User: The target is the terminase small subunit, or possibly one domain of it.

Target sequence: MSEVTELENQKDQYKELIATRDAIKRLESNPDFKKVIIDQYCIKECARYIGVAGDPAVSKEDRDLALEMGKAGQHLKRWLNVSIRMGDHAENELPELENAITEVQSQSGE

Starting minibinder: SEEEEELKEAKEEAEKIMEFFEEEGFDEDDFIEFLEEMLEKVDDFDLQQLQIAKVLLEKLIDMDLELVKEYAEALLKLVEAKIKEEEEEEEQ

In silico complex, binder last:
Amino acid sequence: MSEVTELENQKDQYKELIATRDAIKRLESNPDFKKVIIDQYCIKECARYIGVAGDPAVSKEDRDLALEMGKAGQHLKRWLNVSIRMGDHAENELPELENAITEVQSQSGE
Amino acid sequence: SEEEEELKEAKEEAEKIMEFFEEEGFDEDDFIEFLEEMLEKVDDFDLQQLQIAKVLLEKLIDMDLELVKEYAEALLKLVEAKIKEEEEEEEQ
Repeated sequence: MSEVTELENQKDQYKELIATRDAIKRLESNPDFKKVIIDQYCIKECARYIGVAGDPAVSKEDRDLALEMGKAGQHLKRWLNVSIRMGDHAENELPELENAITEVQSQSGE
Repeated sequence: SEEEEELKEAKEEAEKIMEFFEEEGFDEDDFIEFLEEMLEKVDDFDLQQLQIAKVLLEKLIDMDLELVKEYAEALLKLVEAKIKEEEEEEEQ
């Protein structure tokens, strides 16, 4: 795989990360997504399971399961946040990548 | 006593953290992110860190922000259970 092809593949990956970030931001601006997925599933349901995990009247097996269930919402929310940060990083790095592609192309276009 | 000194240190550290939140202008989303990070790390907290977390969670509950309060109340139950487990292990 040529150096230009590798850099163009990296550029496509960065653009995909940026597109994913933008799509997530659109979802999070939707009031129903905010209410049902973020607030209810990722936060309130997580909190309910965490409370079960801290309840000494609940068996250890059920407390361990509850902790895993609570972390599921945290994992989704974390993935959304990480995906936004990856898109931000890709956007910040994209100009240098484009300059590198241009430089390699000018060298090979003798 | 050692217990009184540890509690004093936990309260002082929790107050420093609350001051940091205020200086940084934390909003509700920022507090939720902080609590989520605490949940991720809480299994690795030692007793001092658990005591700091307990005092801090009590302060966050008092802020009366609906989602923050709900999460912090639940996490406080988990932290208190872990403190009890640590104290029982020391007695063995």

All structures and binding outcomes here are computer predictions, not measurements.

The first round makes p.Glu70Asp and p.Lys77Glu in the binder's fourth helix, where Glu70 rests against target Lys44 and Lys77 against target Gly54. What happens?

Expert: The variant is predicted to bind much more weakly than the starting design, which remains the reference. It has no reliable modelled placement. Aspartate may be too short for target Lys44, and Glu77 may be repelled by nearby target Asp55.

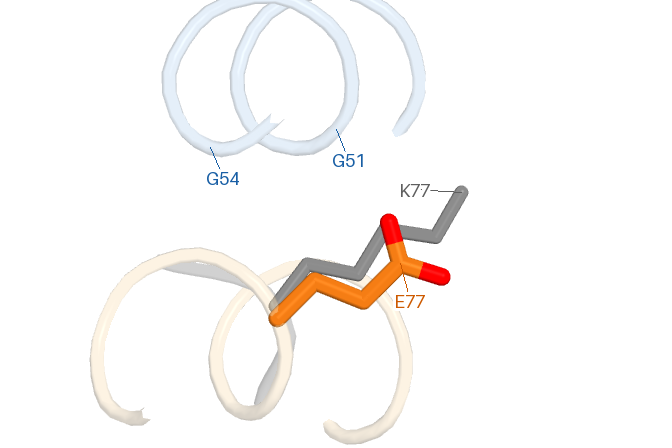
Binder change p.Lys77Glu near target Gly51 and Gly54, with the old side chain gray, the new one orange and target residues blue. These views use one predicted model apiece and draw its polar contacts as dashes; a bond that most other predictions lack is treated as absent in the text.

User: Next come p.Glu66Asp, p.Glu70Ala and p.Lys77Phe. Binder Glu66 forms a salt bridge with target Lys44, which Glu70 also touches, while Lys77 meets target Gly54.

Expert: Computed binding goes down sharply, and the docking is uncertain. Shortening one acid and removing the other plausibly leaves target Lys44 poorly partnered, though Phe77 could also contribute.

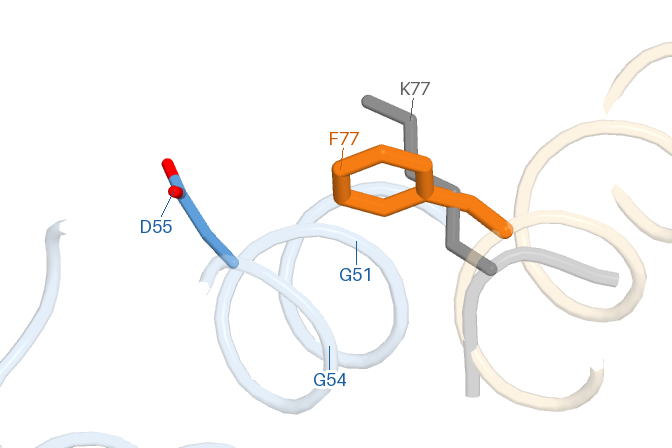
Binder change p.Lys77Phe with target Gly51, Gly54 and Asp55.

User: What about p.Lys77Phe, beside target Gly54, with p.Glu37Tyr and p.Glu40Gln? Both glutamates, in the second helix, pair with target Arg78.

Expert: Predicted affinity is lower. Tyr37 finds no lasting partner, Gln40 touches target Lys71 and hydrogen-bonds to Gln74, and Phe77 covers target Gly51, Gly54 and Asp55. These contacts apparently cannot offset the loss of both bridges to target Arg78 and of the one from binder Asp43 to target Lys71.

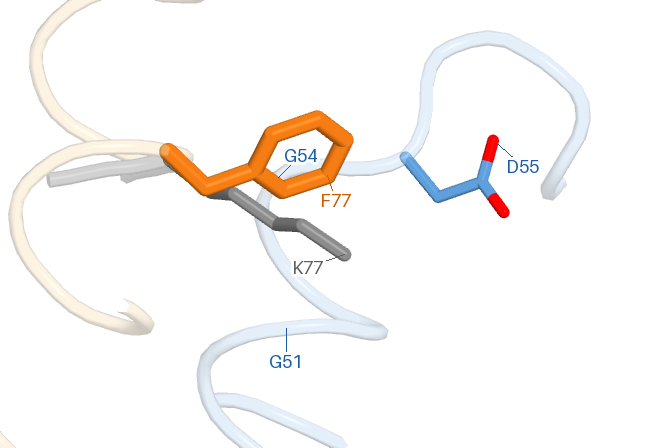
Binder change p.Lys77Phe beside target Gly51, Gly54 and Asp55.

User: And p.Glu70Leu with p.Leu78Ile? Binder Glu70 touches target Lys44, and Leu78 lies across target Ile50, Ala53 and Gly54.

Expert: This pair is predicted to bind worse. Leu70 still reaches target Lys44 but offers no opposite charge. Ile78 and binder Ala81 both lose target Gly54, and the Asp43 bridge breaks. Isoleucine branches close to the backbone, which may suit this flat patch less well.

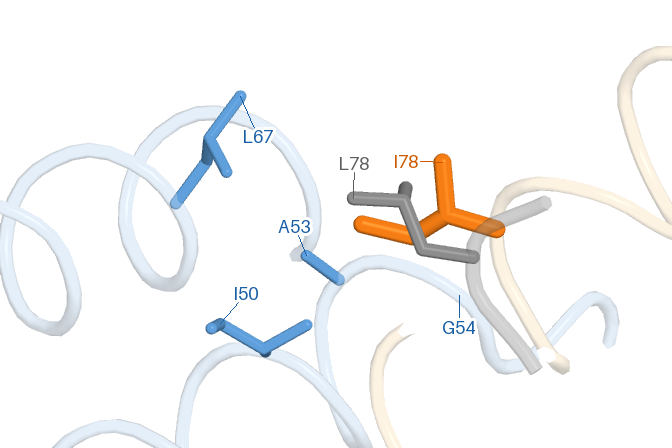
Binder change p.Leu78Ile with target Ile50, Ala53, Gly54 and Leu67.

User: Now p.Glu36Val and p.Glu37Arg. Binder Glu36 contacts target Gln74, including a backbone hydrogen bond, and bridges to target Lys77. Glu37 bridges to target Arg78.

Expert: Predicted affinity is about the same, so the reference stays. The binder shifts: Val36 meets target Lys71, Arg37 has no consistent partner, and binder Asp29 picks up target Lys77 and Asn81. These gains may balance the losses, which include the Asp43 bridge.

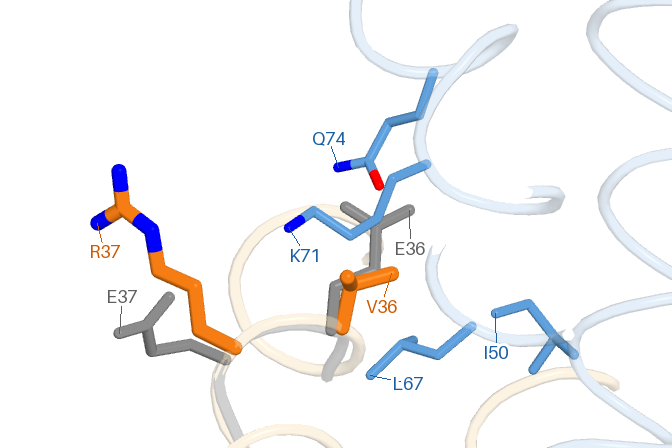
Binder changes p.Glu36Val and p.Glu37Arg near target Ile50, Leu67, Lys71 and Gln74, with the old binder overlaid on the new pose.

User: How do p.Glu70Asp and p.Leu78Val fare? The old residues touch target Lys44 and the target's Ile50, Ala53 and Gly54 patch, respectively.

Expert: The design is predicted to bind far worse, with no dependable position on the target. Both side chains become shorter, so both may fall short of their partners.

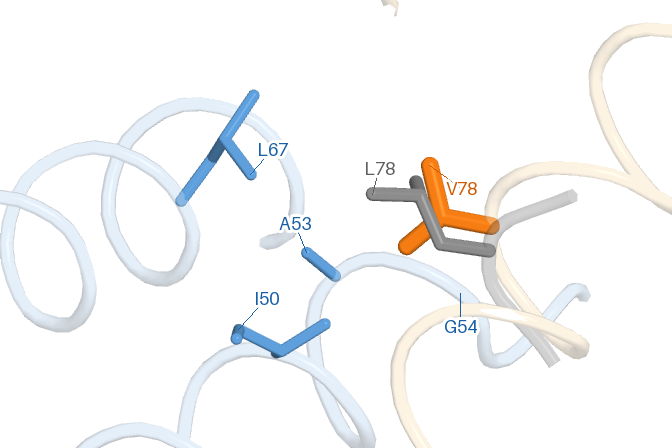
Binder change p.Leu78Val with target Ile50, Ala53, Gly54 and Leu67.

User: Take p.Glu36Arg, p.Leu67Gly and p.Ala74Arg. Binder Glu36 engages target Gln74 and Lys77, Leu67 leans on target Ile43 and Lys44, and Ala74 sits against target Ala47 and Ile50.

Expert: Computed binding goes down steeply, and no trustworthy complex emerges. Each change is suspect: Arg36 would face positive charges, glycine removes a hydrophobic contact and destabilizes helices, and Arg74 probably cannot fit where alanine does.

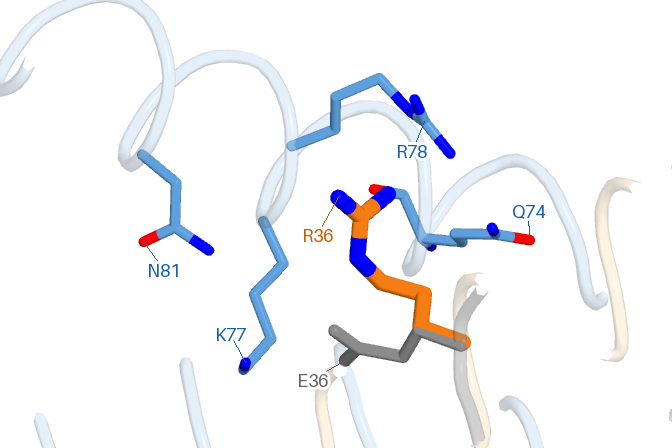
Binder change p.Glu36Arg near target Gln74, Lys77, Arg78 and Asn81, with the variant overlaid on the earlier pose.

User: What of p.Asp43Gly, p.Leu67Phe and p.Leu78Ile? Binder Asp43 pairs with target Lys71, Leu67 contacts target Ile43 and Lys44, and Leu78 covers target Ile50, Ala53 and Gly54.

Expert: Predicted affinity is much lower, and the binding geometry is unresolved. Ile78 docked in an earlier variant, so the lost charge and added flexibility at 43, or the bulkier ring at 67, probably add to the damage.

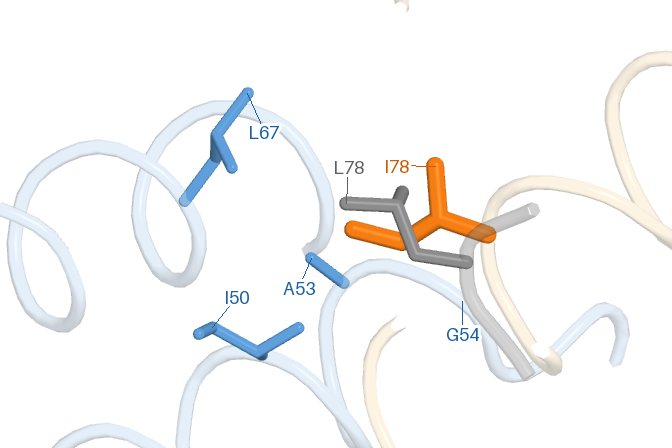
Binder change p.Leu78Ile beside target Ile50, Ala53, Gly54 and Leu67.

User: Suppose p.Glu37Arg comes with p.Ala74Ser. Binder Glu37 bridges to target Arg78, and Ala74 nestles against target Ala47 and Ile50.

Expert: Computed binding is essentially unchanged, and neither change is kept. Arg37 only grazes target Gln74. Ser74 retains alanine's contacts and hydrogen-bonds to the backbone of target Ala47. Serine seems small enough to fit, and the Glu37 bridge looks dispensable here.

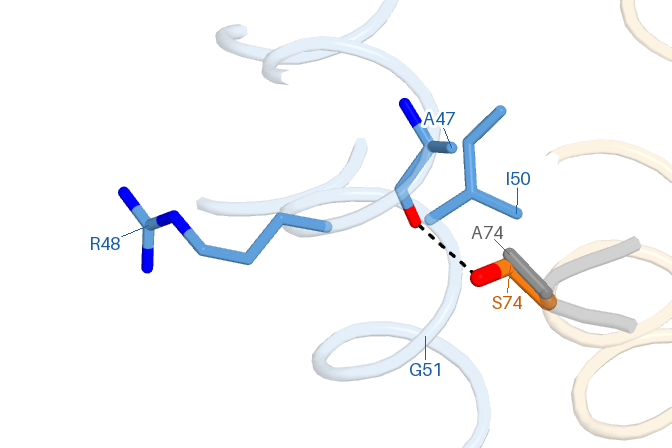
Binder change p.Ala74Ser with target Ala47, Arg48, Ile50 and Gly51.

User: Then p.Glu36Gln and p.Lys59Met? Binder Glu36 contacts target Gln74 and bridges to target Lys77, while Lys59, in the third helix, makes no persistent contact.

Expert: This variant is predicted to bind more tightly and becomes the reference, with both changes. Gln36 gives up the bridge but keeps its hold on target Gln74, and Met59 stays off the interface. Binder Glu33 now pairs with target Arg85, and Glu40 adds target Lys71 and Gln74. The neutral amide may let the helix settle better, though neither change is tested alone.

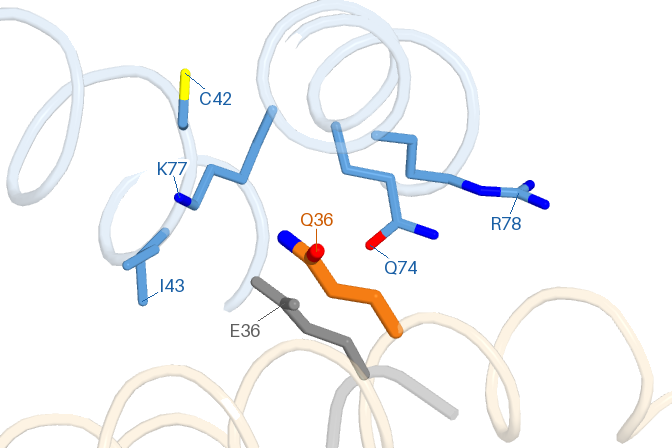
Binder change p.Glu36Gln with target Cys42, Ile43, Gln74, Lys77 and Arg78.

User: Next are p.Glu40Gly, p.Glu66Ile and p.Ala74Val. Binder Glu40 engages target Lys71, Gln74 and Arg78, Glu66 pairs with target Lys44, and Ala74 meets target Ala47 and Ile50.

Expert: Against the new reference, it is predicted to bind much more weakly, and its placement is unclear. Two salt bridges become impossible, and valine may crowd a site suited to alanine or serine.

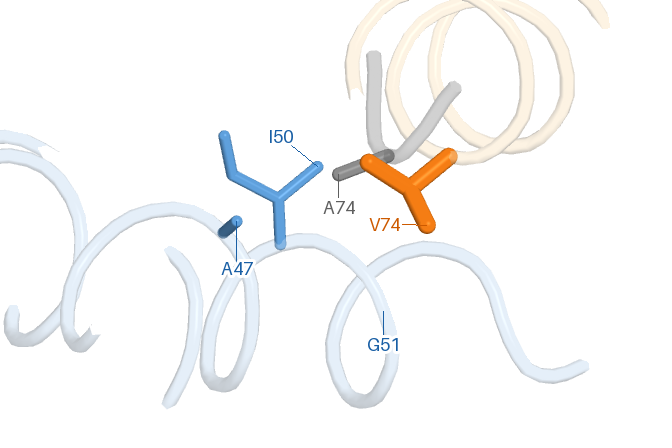
Binder change p.Ala74Val with target Ala47, Ile50 and Gly51.

User: What about p.Glu13Leu, p.Gln36Glu and p.Glu70Pro? Binder Glu13, in the first helix, has no regular partner, Gln36 holds target Gln74, and Glu70 touches target Lys44.

Expert: Predicted affinity is far lower, without a credible docked arrangement. The starting design docks with Glu36, so proline is the likelier cause: lacking a backbone amide hydrogen, it tends to disrupt helices.

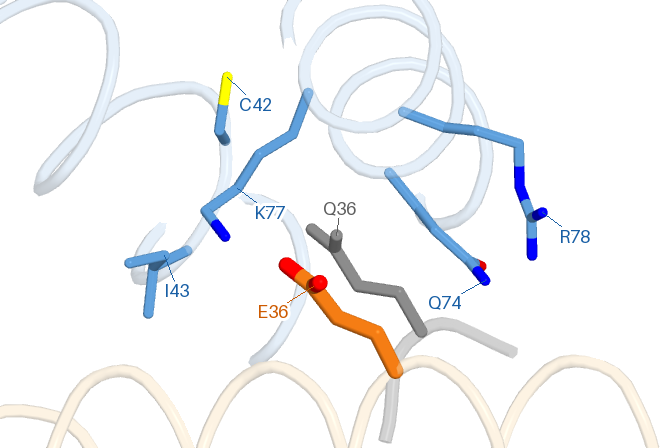
Binder change p.Gln36Glu with target Cys42, Ile43, Gln74, Lys77 and Arg78.

User: Consider p.Glu33Asp, p.Glu40Met and p.Glu91Ala. Binder Glu33 touches target Asn81 and bridges to Arg85. Glu40 engages target Lys71, Gln74 and Arg78, and Glu91, near the binder's end, has no stable contact.

Expert: Computed binding goes up, and all three changes enter the reference. Asp33 switches to a bridge with target Lys77, Met40 lies along target Lys71, Gln74 and Arg78, and Ala91 remains unengaged. Binder Gln36 now hydrogen-bonds to target Lys77, and Glu37 to target Gln74, although two other bonds to Gln74 disappear. Methionine may suit the carbon stretches of those long side chains, but the credit cannot be separated.

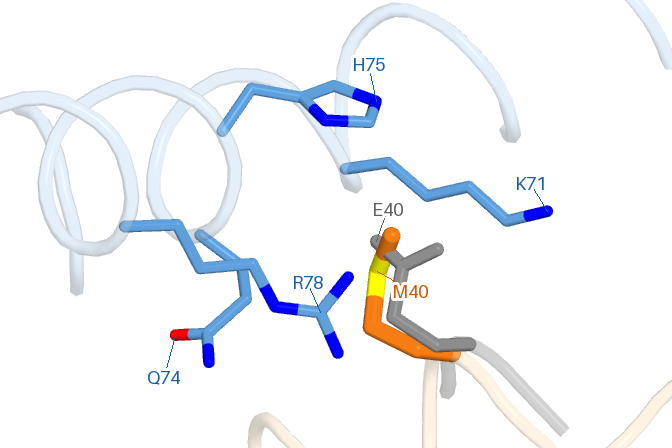
Binder change p.Glu40Met with target Lys71, Gln74, His75 and Arg78.

User: And p.Glu37Asn, p.Glu70Gln and p.Leu75Arg? Binder Glu37 bonds to target Gln74 and Arg78, Glu70 touches target Lys44, and Leu75 just brushes target Ile50.

Expert: The result is predicted to bind much worse, with no convincing fit. Two acids facing positive residues are neutralized, and Arg75 puts a charge beside a hydrophobic patch. Any of these could matter.

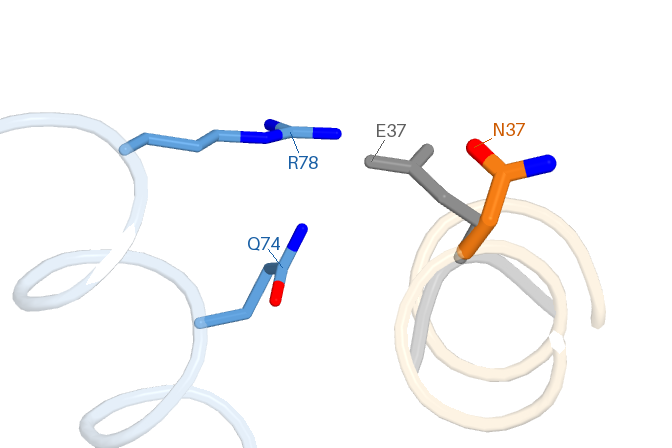
Binder change p.Glu37Asn near target Gln74 and Arg78, with the variant overlaid on the earlier pose.

User: Now p.Ile32Arg, p.Glu70Gln and p.Leu78Phe. Binder Ile32 rests on target Ile43, Glu70 on target Lys44, and Leu78 on target Ile50, Ala53 and Gly54.

Expert: Computed binding goes down a long way. Arg32 keeps target Ile43 and bridges to Asp39, but approaches the like-charged target Lys34. Gln70 only skims target Lys44 and Ala47, and Phe78 trades target Ile50 for Leu67. Repulsion and looser packing probably outweigh the new bridge.

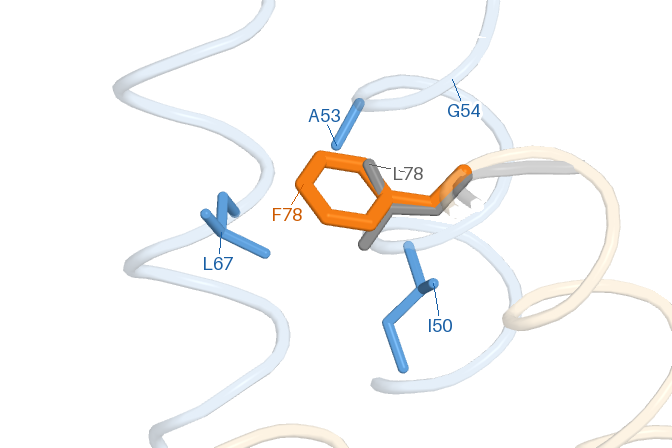
Binder change p.Leu78Phe with target Ile50, Ala53, Gly54 and Leu67.

User: What follows from p.Leu75Trp, p.Lys77Gln and p.Ala81Ser? Binder Leu75 brushes target Ile50. Lys77 now spans target Gly51, Gly54 and Asp55, forming a salt bridge with the aspartate, and Ala81 touches target Gly54.

Expert: Predicted affinity is much lower. Trp75 still hardly reaches target Ile50, and Ser81 keeps target Gly54. Gln77 hydrogen-bonds to the backbone of target Gly51 but loses Asp55, while binder Glu70 and Tyr71 lose target Lys44 and Ile43, respectively. The missing bridge may hurt, and tryptophan may displace the helix.

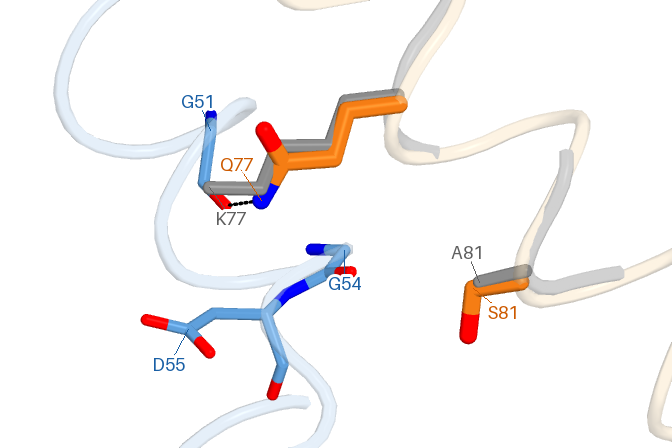
Binder changes p.Lys77Gln and p.Ala81Ser with target Gly51, Gly54 and Asp55.

User: Which design is best overall, and what does this target want?

Expert: The best carries p.Glu33Asp, p.Glu36Gln, p.Glu40Met, p.Lys59Met and p.Glu91Ala. It is predicted to bind far more tightly than the start, with a confidently modelled interface.

Final sequence: SEEEEELKEAKEEAEKIMEFFEEEGFDEDDFIDFLQEMLMKVDDFDLQQLQIAKVLLEMLIDMDLELVKEYAEALLKLVEAKIKEEEEEEAQ

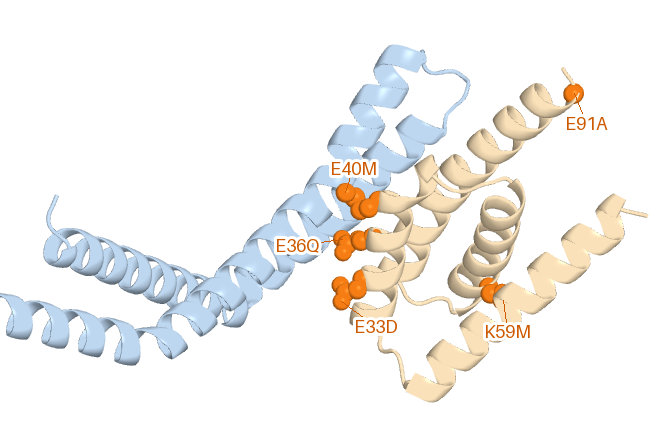
The final complex, with the target pale blue, the binder pale orange and side chains that differ from the start as orange spheres.

The predictions favor keeping the binder's fourth helix as it starts. That means hydrophobic Leu67 and Tyr71 against target Ile43, alanine or serine at 74 beside target Ala47, Leu78 across target Ile50, Ala53 and Gly54, and small Ala81 against Gly54. Binder Glu70 faces target Lys44, and binder Lys77 pairs with target Asp55. Every variant altering 70, 77 or 78 is predicted to bind worse, though always with other changes present.

On the second helix, they favor Ile32 and Leu39 against target Ile43 and Ile50, acids at 33 and 43 for target Lys77 and Lys71, neutral Gln36 beside target Gln74, and long, nonpolar Met40 along target Lys71 and Arg78. Binder Glu37 pairs with target Arg78 but appears more replaceable.

They argue against glycine or proline in the contacting helices, larger side chains at 74 or 75, and losing the charges at 70 and 77.